# Designing a minibinder for LolA

The target is the outer-membrane lipoprotein carrier protein LolA from Acidobacteriota.

Target sequence: MAMICCLVAAPLLAAPPAWWAAFSKMPPLESRFRQESESAVFGKVVKEGRLALARGGRLRVVYDGGLMVTCDGRHLVQYDPDTRTAQKIELVRAVRDFPLLGMLLDPARLEKLYRIDAFGGETVKLTPRETGLPELKATGRKGLLHAVEWTDPSGARQRMELLNPKSPATLSPDTFKAQVPTGARWSTPNG

Starting binder sequence: SRAARIYKFYKKYSEKDYKRFYEVVEEVLEESPGDSAEEIRKKVKKRFADKYGMPVPLPLVALIS

Backbone model:
């Protein structure tokens, strides 16, 4: 009696670089950043600021002009001092519709929405499983995120680069607390 | 139109807020033909906030902030 052995060769999948696995565990991160966008309407825009990230969906981003974004793990607060306007957004909604936030706040969950492939060197490509979301490319070194690139829905090319990122042992408890001045004008969701 | 095409493209985020943003952009461009890109970005941010009482939607911040 002949036994038929049918071997089906699975596609070879390149494992993501080691820095992605380390970053995905969400050690505390602090960095200055440089964000660059290029669009037909607005030309090239370069902005700098500081960011901090921690486990549990916690984020603080402050642009040098003072625009602030904080997340406490459930709600994201945006404040623009130039217009004295603020908005509060549920994190789940913001992350679903803005993949950069998903990568910064919960990269392990982002893997459920994106296929993650090695793209050469220390770069990963994140390909959305659903239509309508942008592809991302991220680069890292020594266990830390260093850059993210994407094209936004308007067709503008975007790059965020971390300048000398570090993983501090601890972060102040106040790092992720929203600080919106009294008298700011708060929007309501959906008008 | 350009606003209609942009509206369809941004549907997933917030149809109303994104349509409002690009309509403000077109108004400022039409009114300010000689302005620099930086001047246009400042006018868009201010006009959007004046009209709607909110900051520019987060995914669009990098374009104008």

All structures and binding effects described here are inferred by computation, not observed in experiments.

## Helix 3 and its neighbours

What happens when the binder takes A49D in helix 3 and P55F in the following loop?

Result: Binding is predicted to weaken sharply. Originally, A49 rests against target T83, and P55 lies across target Q78, T85, A86 and Q87. The variant cannot be placed reliably, so its contacts are unknown. A new charge or a bulky ring may fit poorly here.

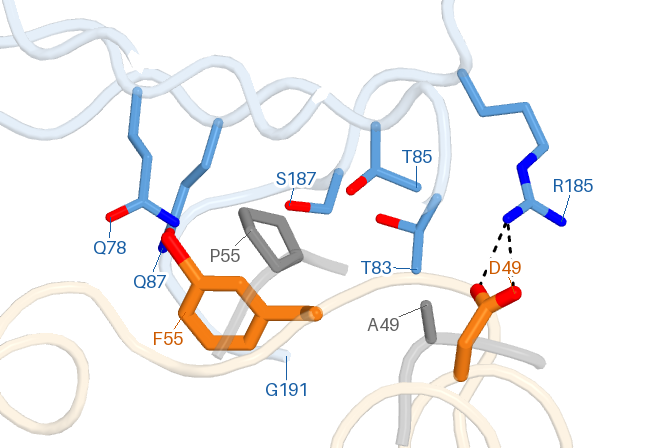
Binder mutations P55F and A49D near target Q78, T83, T85 and Q87, with old side chains gray, new ones orange and target residues blue. Each close-up shows one of several predicted models, with close polar atoms joined by dashes; the text goes by what most predictions agree on, which may be fewer bonds.

How do I40W and R41L, both in helix 3, affect the starting design?

Result: They are expected to reduce affinity greatly. W40 only grazes target V41, much as I40 grazed target F42. L41 keeps the arginine's contact with F42 but misses target V45, and binder K45 leaves target T83. The large tryptophan gains little and may disturb the helix.

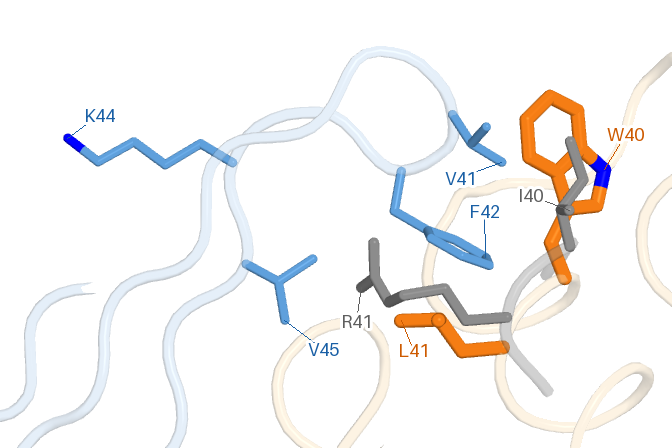
R41L and I40W beside target V41, F42 and V45.

What about L29F in helix 2, together with A49Q?

Result: This variant is a poorer predicted binder. F29 meets target V41 more fully than leucine did, but Q49 trades contact with target T83 for glancing ones with T85 and R185. Binder P55 also loses target Q78. Both replacements of A49 are larger and more polar, so alanine may suit this spot, though neither is tested alone.

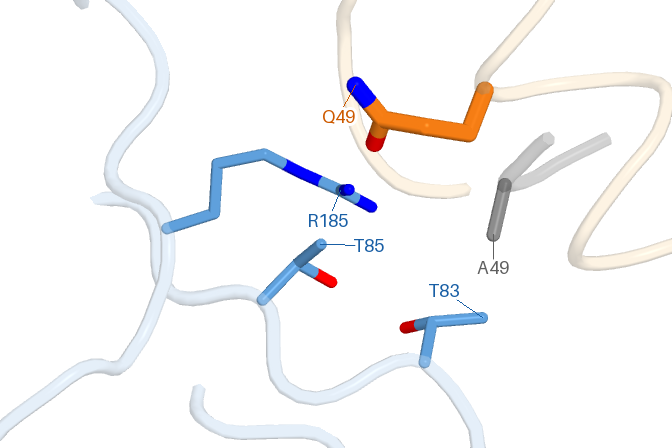
A49Q with target T83, T85 and R185.

What follows from P55I and, in helix 4, L58I?

Result: The pair is predicted to weaken binding severely. I55 keeps most of proline's partners but loses target A86. L58 sat among the hydrophobic target residues V69, L76, F98 and L101, whereas I58 reaches only L76. Isoleucine branches closer to the backbone and probably fills this pocket less well.

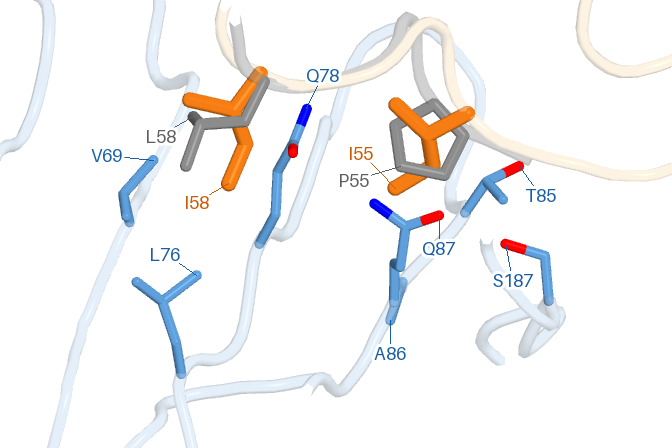
P55I and L58I among target V69, L76, Q78, T85, A86 and Q87.

How does the design respond to K45M in helix 3 and P59V in helix 4?

Result: A large reduction in affinity is expected. K45 formed salt bridges with target D80 and D82, and P59 touched target F98. No dependable binding arrangement emerges for the variant. Uncharged methionine cannot pair with the aspartates, a plausible cause, although P59V may contribute.

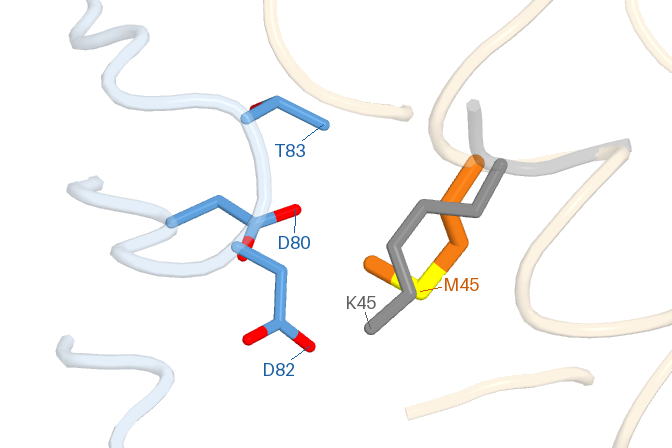
K45M next to target D80, D82 and T83.

## The binder's loops

What do K12R, in the loop after helix 1, and D50T, in helix 3, do?

Result: Predicted binding is essentially unchanged, so the starting design remains the best design so far. R12 lacks lysine's salt bridge to target E130 and finds no lasting partner, while T50 skims target R185 as aspartate did. Binder A37 and I40 settle against target F42, perhaps compensating.

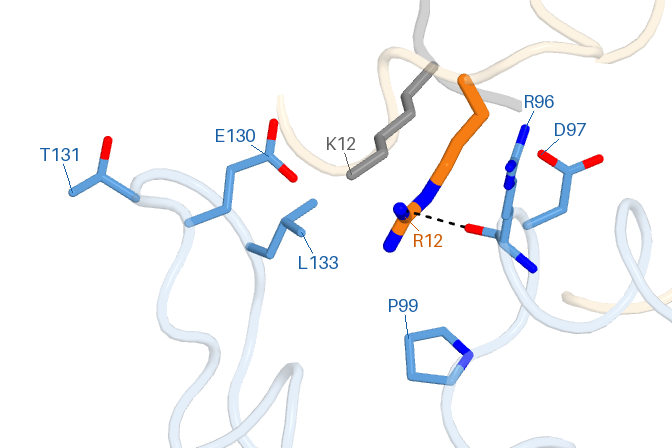
K12R near target D97, E130 and L133.

What is the effect of P55L and V56S, side by side in the loop before helix 4?

Result: The variant is a much poorer predicted binder. L55 exchanges target A86 for D80, S56 loses valine's backbone hydrogen bond to target Q78, and the binder shifts position. Every variant replacing P55 has fared badly, suggesting that its rigid ring shapes this loop, though each carries another mutation.

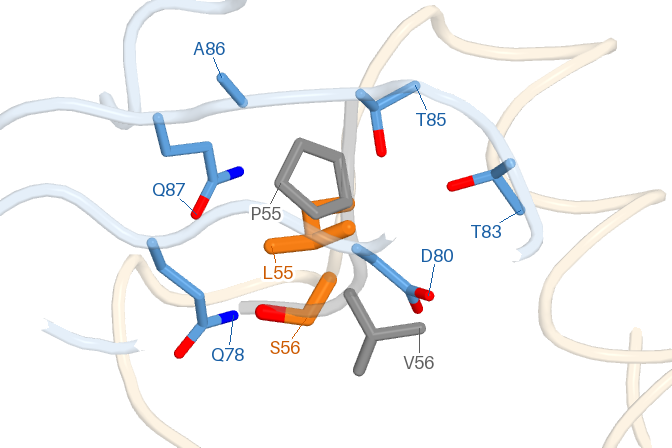
P55L and V56S against target Q78, D80, T85, A86 and Q87.

How does Y13K, in the loop after helix 1, fare with R41N?

Result: Affinity is expected to stay about level. Y13 lay against target D97 and P153 and hydrogen-bonded to the D97 backbone, but K13 has no consistent partner. N41 loses target V45 and only brushes F42. Both original side chains seem dispensable, which points tentatively to I40W in the earlier pairing with R41L.

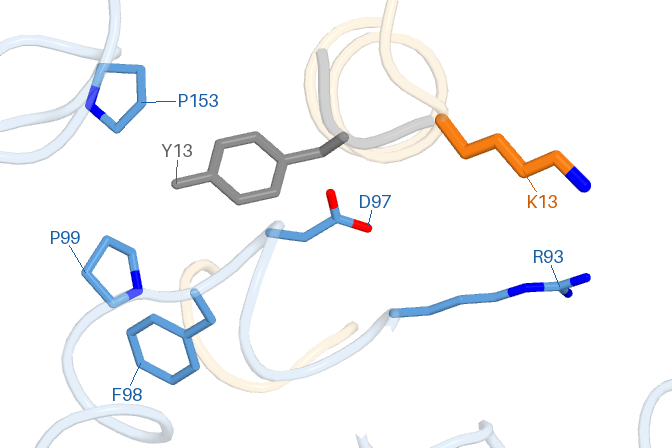
Y13K near target D97 and P153.

And if the mutations are Y13D and P59N?

Result: Binding is predicted to be much the same. D13 gives up the tyrosine's contacts for a salt bridge with target R93, and N59 touches target F98 as proline did. The tolerance of asparagine at 59 adds to the suspicion that K45M caused the earlier loss.

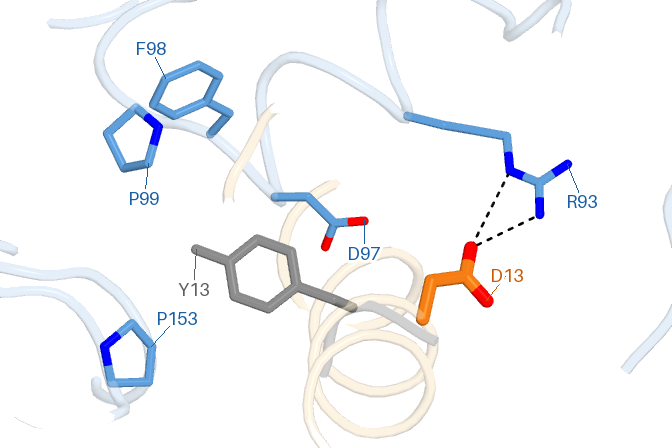
Y13D with target R93, D97 and P153.

## Helices 1 and 4 and the C-terminus

What comes of F9R in helix 1 and S65N at the binder's C-terminus?

Result: These mutations are expected to enhance affinity, and both are carried forward in the new best design so far. F9 had no regular partner, whereas R9 donates a hydrogen bond to the backbone of target P153. N65 retains serine's backbone hydrogen bond to target K47, and binder A37 gains target F42. Arginine's long polar reach may help, but the credit cannot be divided.

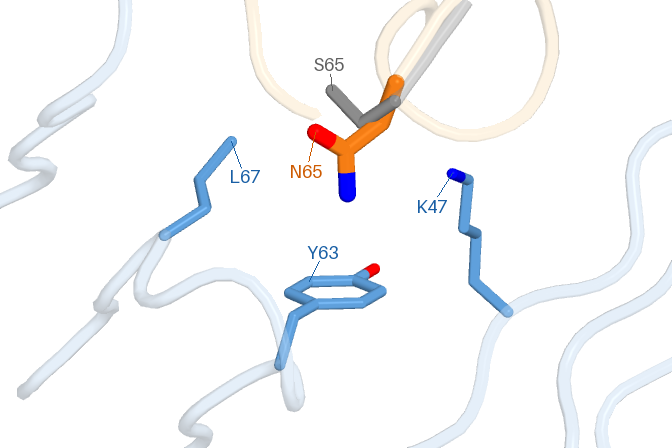
S65N beside target K47, Y63 and L67.

On this new background, what do P59E and L63R in helix 4 change?

Result: The variant is about equal as a predicted binder. E59 still touches target F98. R63 preserves leucine's contact with target F42, adding a salt bridge to target D152 and a hydrogen bond to S154. Those gains may be cancelled as binder A62 loses its backbone hydrogen bond to target S37 and binder R41 nears the like-charged target K47.

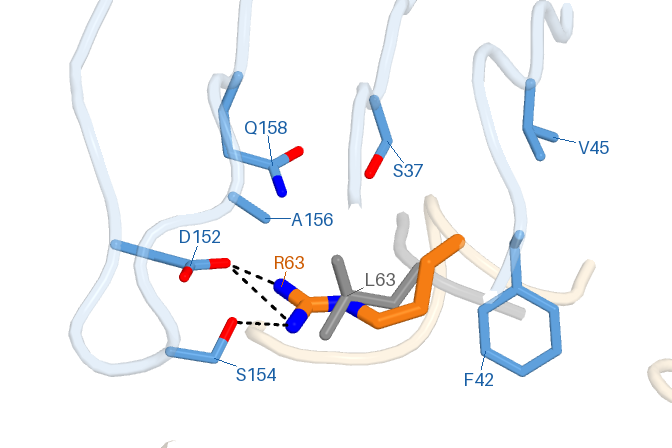
L63R among target F42, D152 and S154.

How does L29I combine with L63F?

Result: Binding is predicted to weaken. I29 largely withdraws from target V41, which L29 contacts in the best design so far. F63 reaches beyond target F42 to S37, S39 and A156, but binder A37 and I64 lose F42, and binder A62 loses its bond to S37. The ring may crowd its neighbours, although L29I could also be responsible.

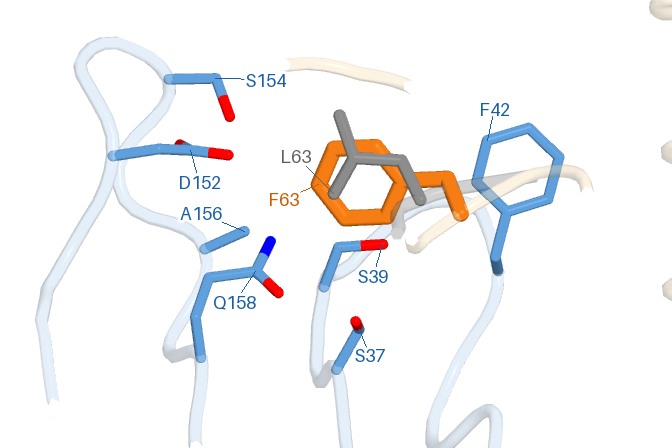
L63F with target S37, S39, F42 and A156.

What happens when P59E is paired with I64M, also in helix 4?

Result: Reduced affinity is expected. E59 adds target P153 to its F98 contact, and M64 stays on target F42. Around F42, binder F21 drops away and binder I40 moves in. Since P59E was tolerated alongside L63R, flexible methionine may be the less suitable change, but the contacts do not settle this.

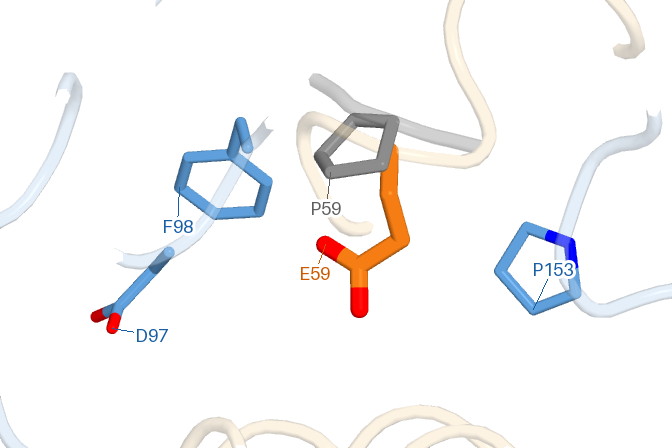
P59E near target D97, F98 and P153.

What about the conservative mutations I6L in helix 1 and V61I in helix 4?

Result: They make no appreciable difference to predicted binding. L6 skims target P153 and S154, where isoleucine had no stable contact. I61 keeps valine's contact with target Y63 but loses target L67. Both positions seem to accept a similar hydrophobic side chain.

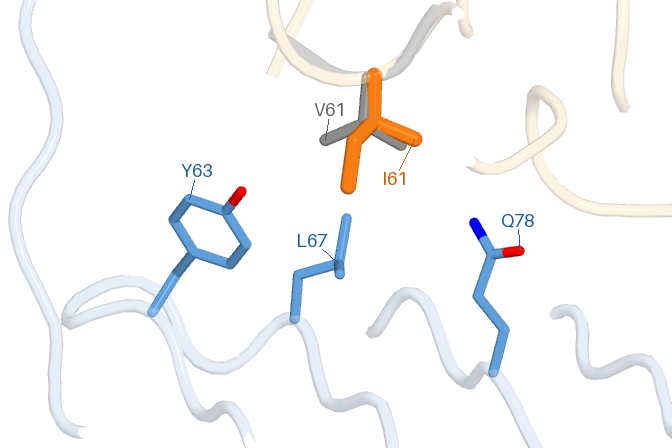
V61I beside target Y63 and L67.

## From helix 3 across the loop to helix 4

How do M54Q, in the connecting loop, and L63H perform?

Result: Expected affinity hardly moves. Q54 turns methionine's faint contact with target Q87 into a hydrogen bond. H63 stays against target F42 and hydrogen-bonds to target D152. As in the other variants at 63, binder A62 loses its bond to target S37, possibly offsetting the gains.

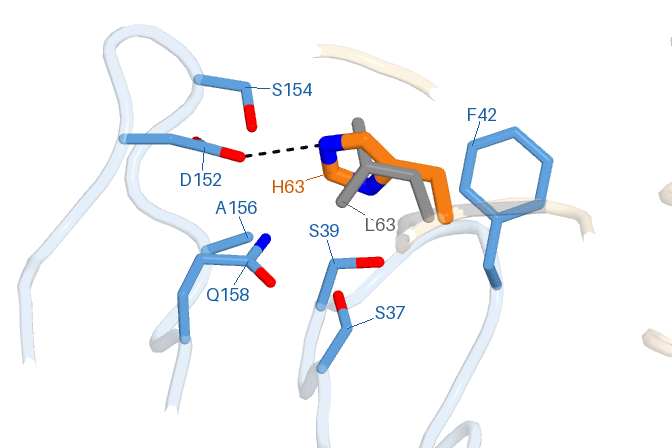
L63H among target S37, F42 and D152.

What if M54Q comes with I6V instead?

Result: This variant is neither a better nor a poorer predicted binder. Q54 again hydrogen-bonds to target Q87, and V6 gains contact with target S154. The new bond may count for little because polar groups must shed water to form it.

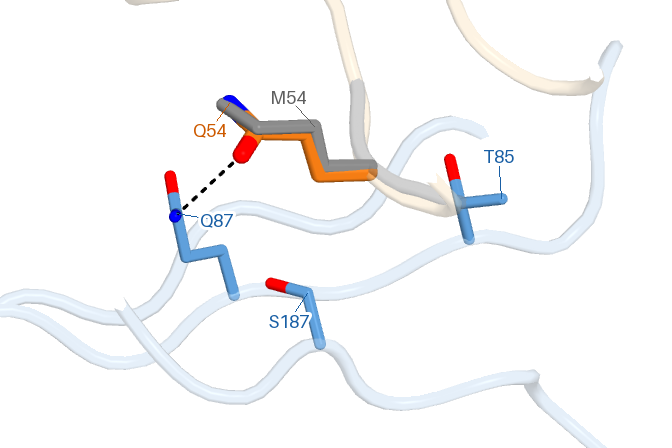
M54Q near target T85, Q87 and S187.

What do I40L in helix 3 and L60F in helix 4 bring?

Result: They are predicted to strengthen binding, and both are kept. Where I40 only grazed target F42, L40 nestles against both V41 and F42. Binder M54 also settles onto target Q87 and S187. Leucine may fit this hydrophobic loop better than isoleucine or bulky tryptophan. Neither L60 nor F60 makes lasting target contact, but an effect through the binder's fold is possible.

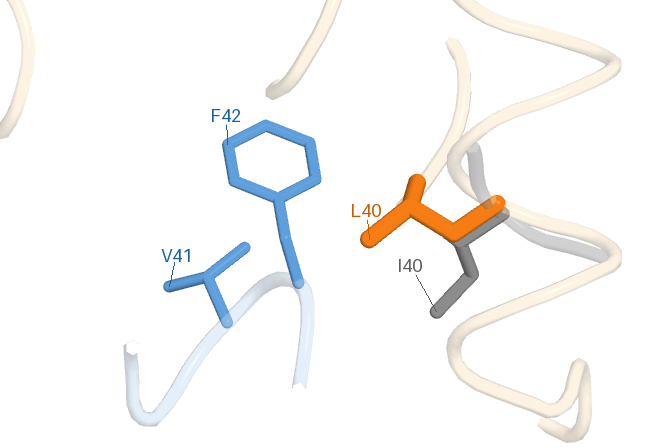
I40L against target V41 and F42.

How does the design fare with P59H and A62G in helix 4?

Result: It is a poorer predicted binder than the best design so far. H59 keeps target F98 and adds P153. G62 retains the backbone hydrogen bond to target S37 but loses alanine's contact with target Q35. Binder R41 also loses a hydrogen bond to the target F42 backbone. Glycine may loosen the helix, though its effect is not isolated.

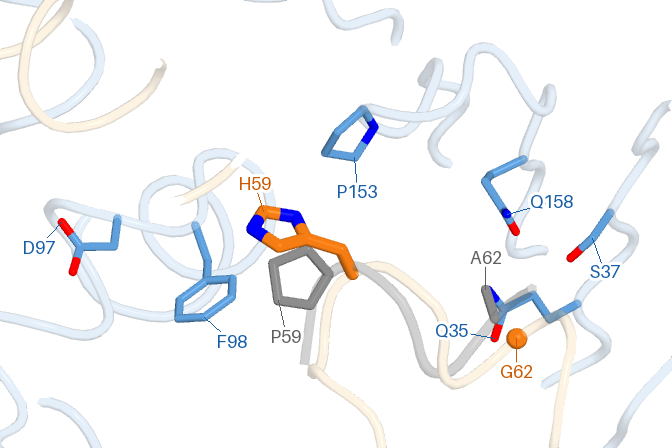
A62G and P59H with target Q35, S37, F98 and P153.

## The whole interface

The best design overall carries F9R, I40L, L60F and S65N. It is a better predicted binder than the starting design, and its interface is modelled with confidence.

Final sequence: SRAARIYKRYKKYSEKDYKRFYEVVEEVLEESPGDSAEELRKKVKKRFADKYGMPVPLPFVALIN

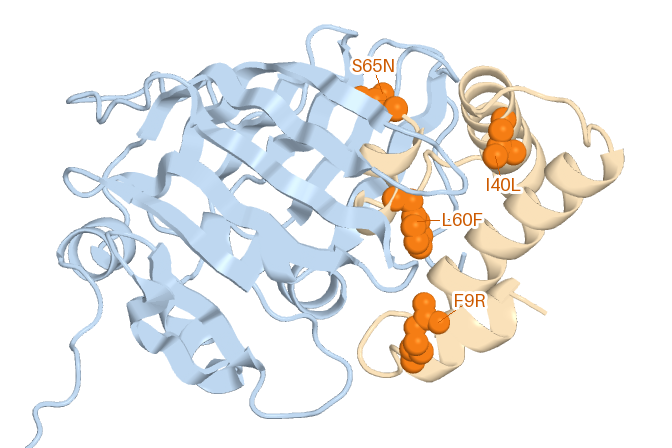
The final complex, with the target pale blue, the binder pale orange and the side chains that differ from the start as orange spheres.

Because the mutations come in pairs, preferences at single positions remain inferences. The predictions favor nonpolar packing around target V41 and F42, supplied by binder F21, V25, A37, L40, L63 and I64. They also favor leucine at binder 58 among target V69, L76 and F98, and proline at binder 55 beside the V56 backbone bond to target Q78.

Target D80 and D82 appear to want a positive partner, binder K45, with small A49 nearby. Alanine at binder 62 suits target Q35 and S37. Arginine at binder 9 reaches the target P153 backbone and is favored together with N65, as L40 is with F60. Binder positions 6, 12, 13 and 54 look tolerant.

The predictions argue against replacing binder P55, L58 or K45, enlarging A49, and placing tryptophan at 40 or glycine at 62. Changes at 29, phenylalanine at 63 and methionine at 64 also call for caution. Extra polar contacts at 54 or 63 bring no predicted gain in the combinations tried.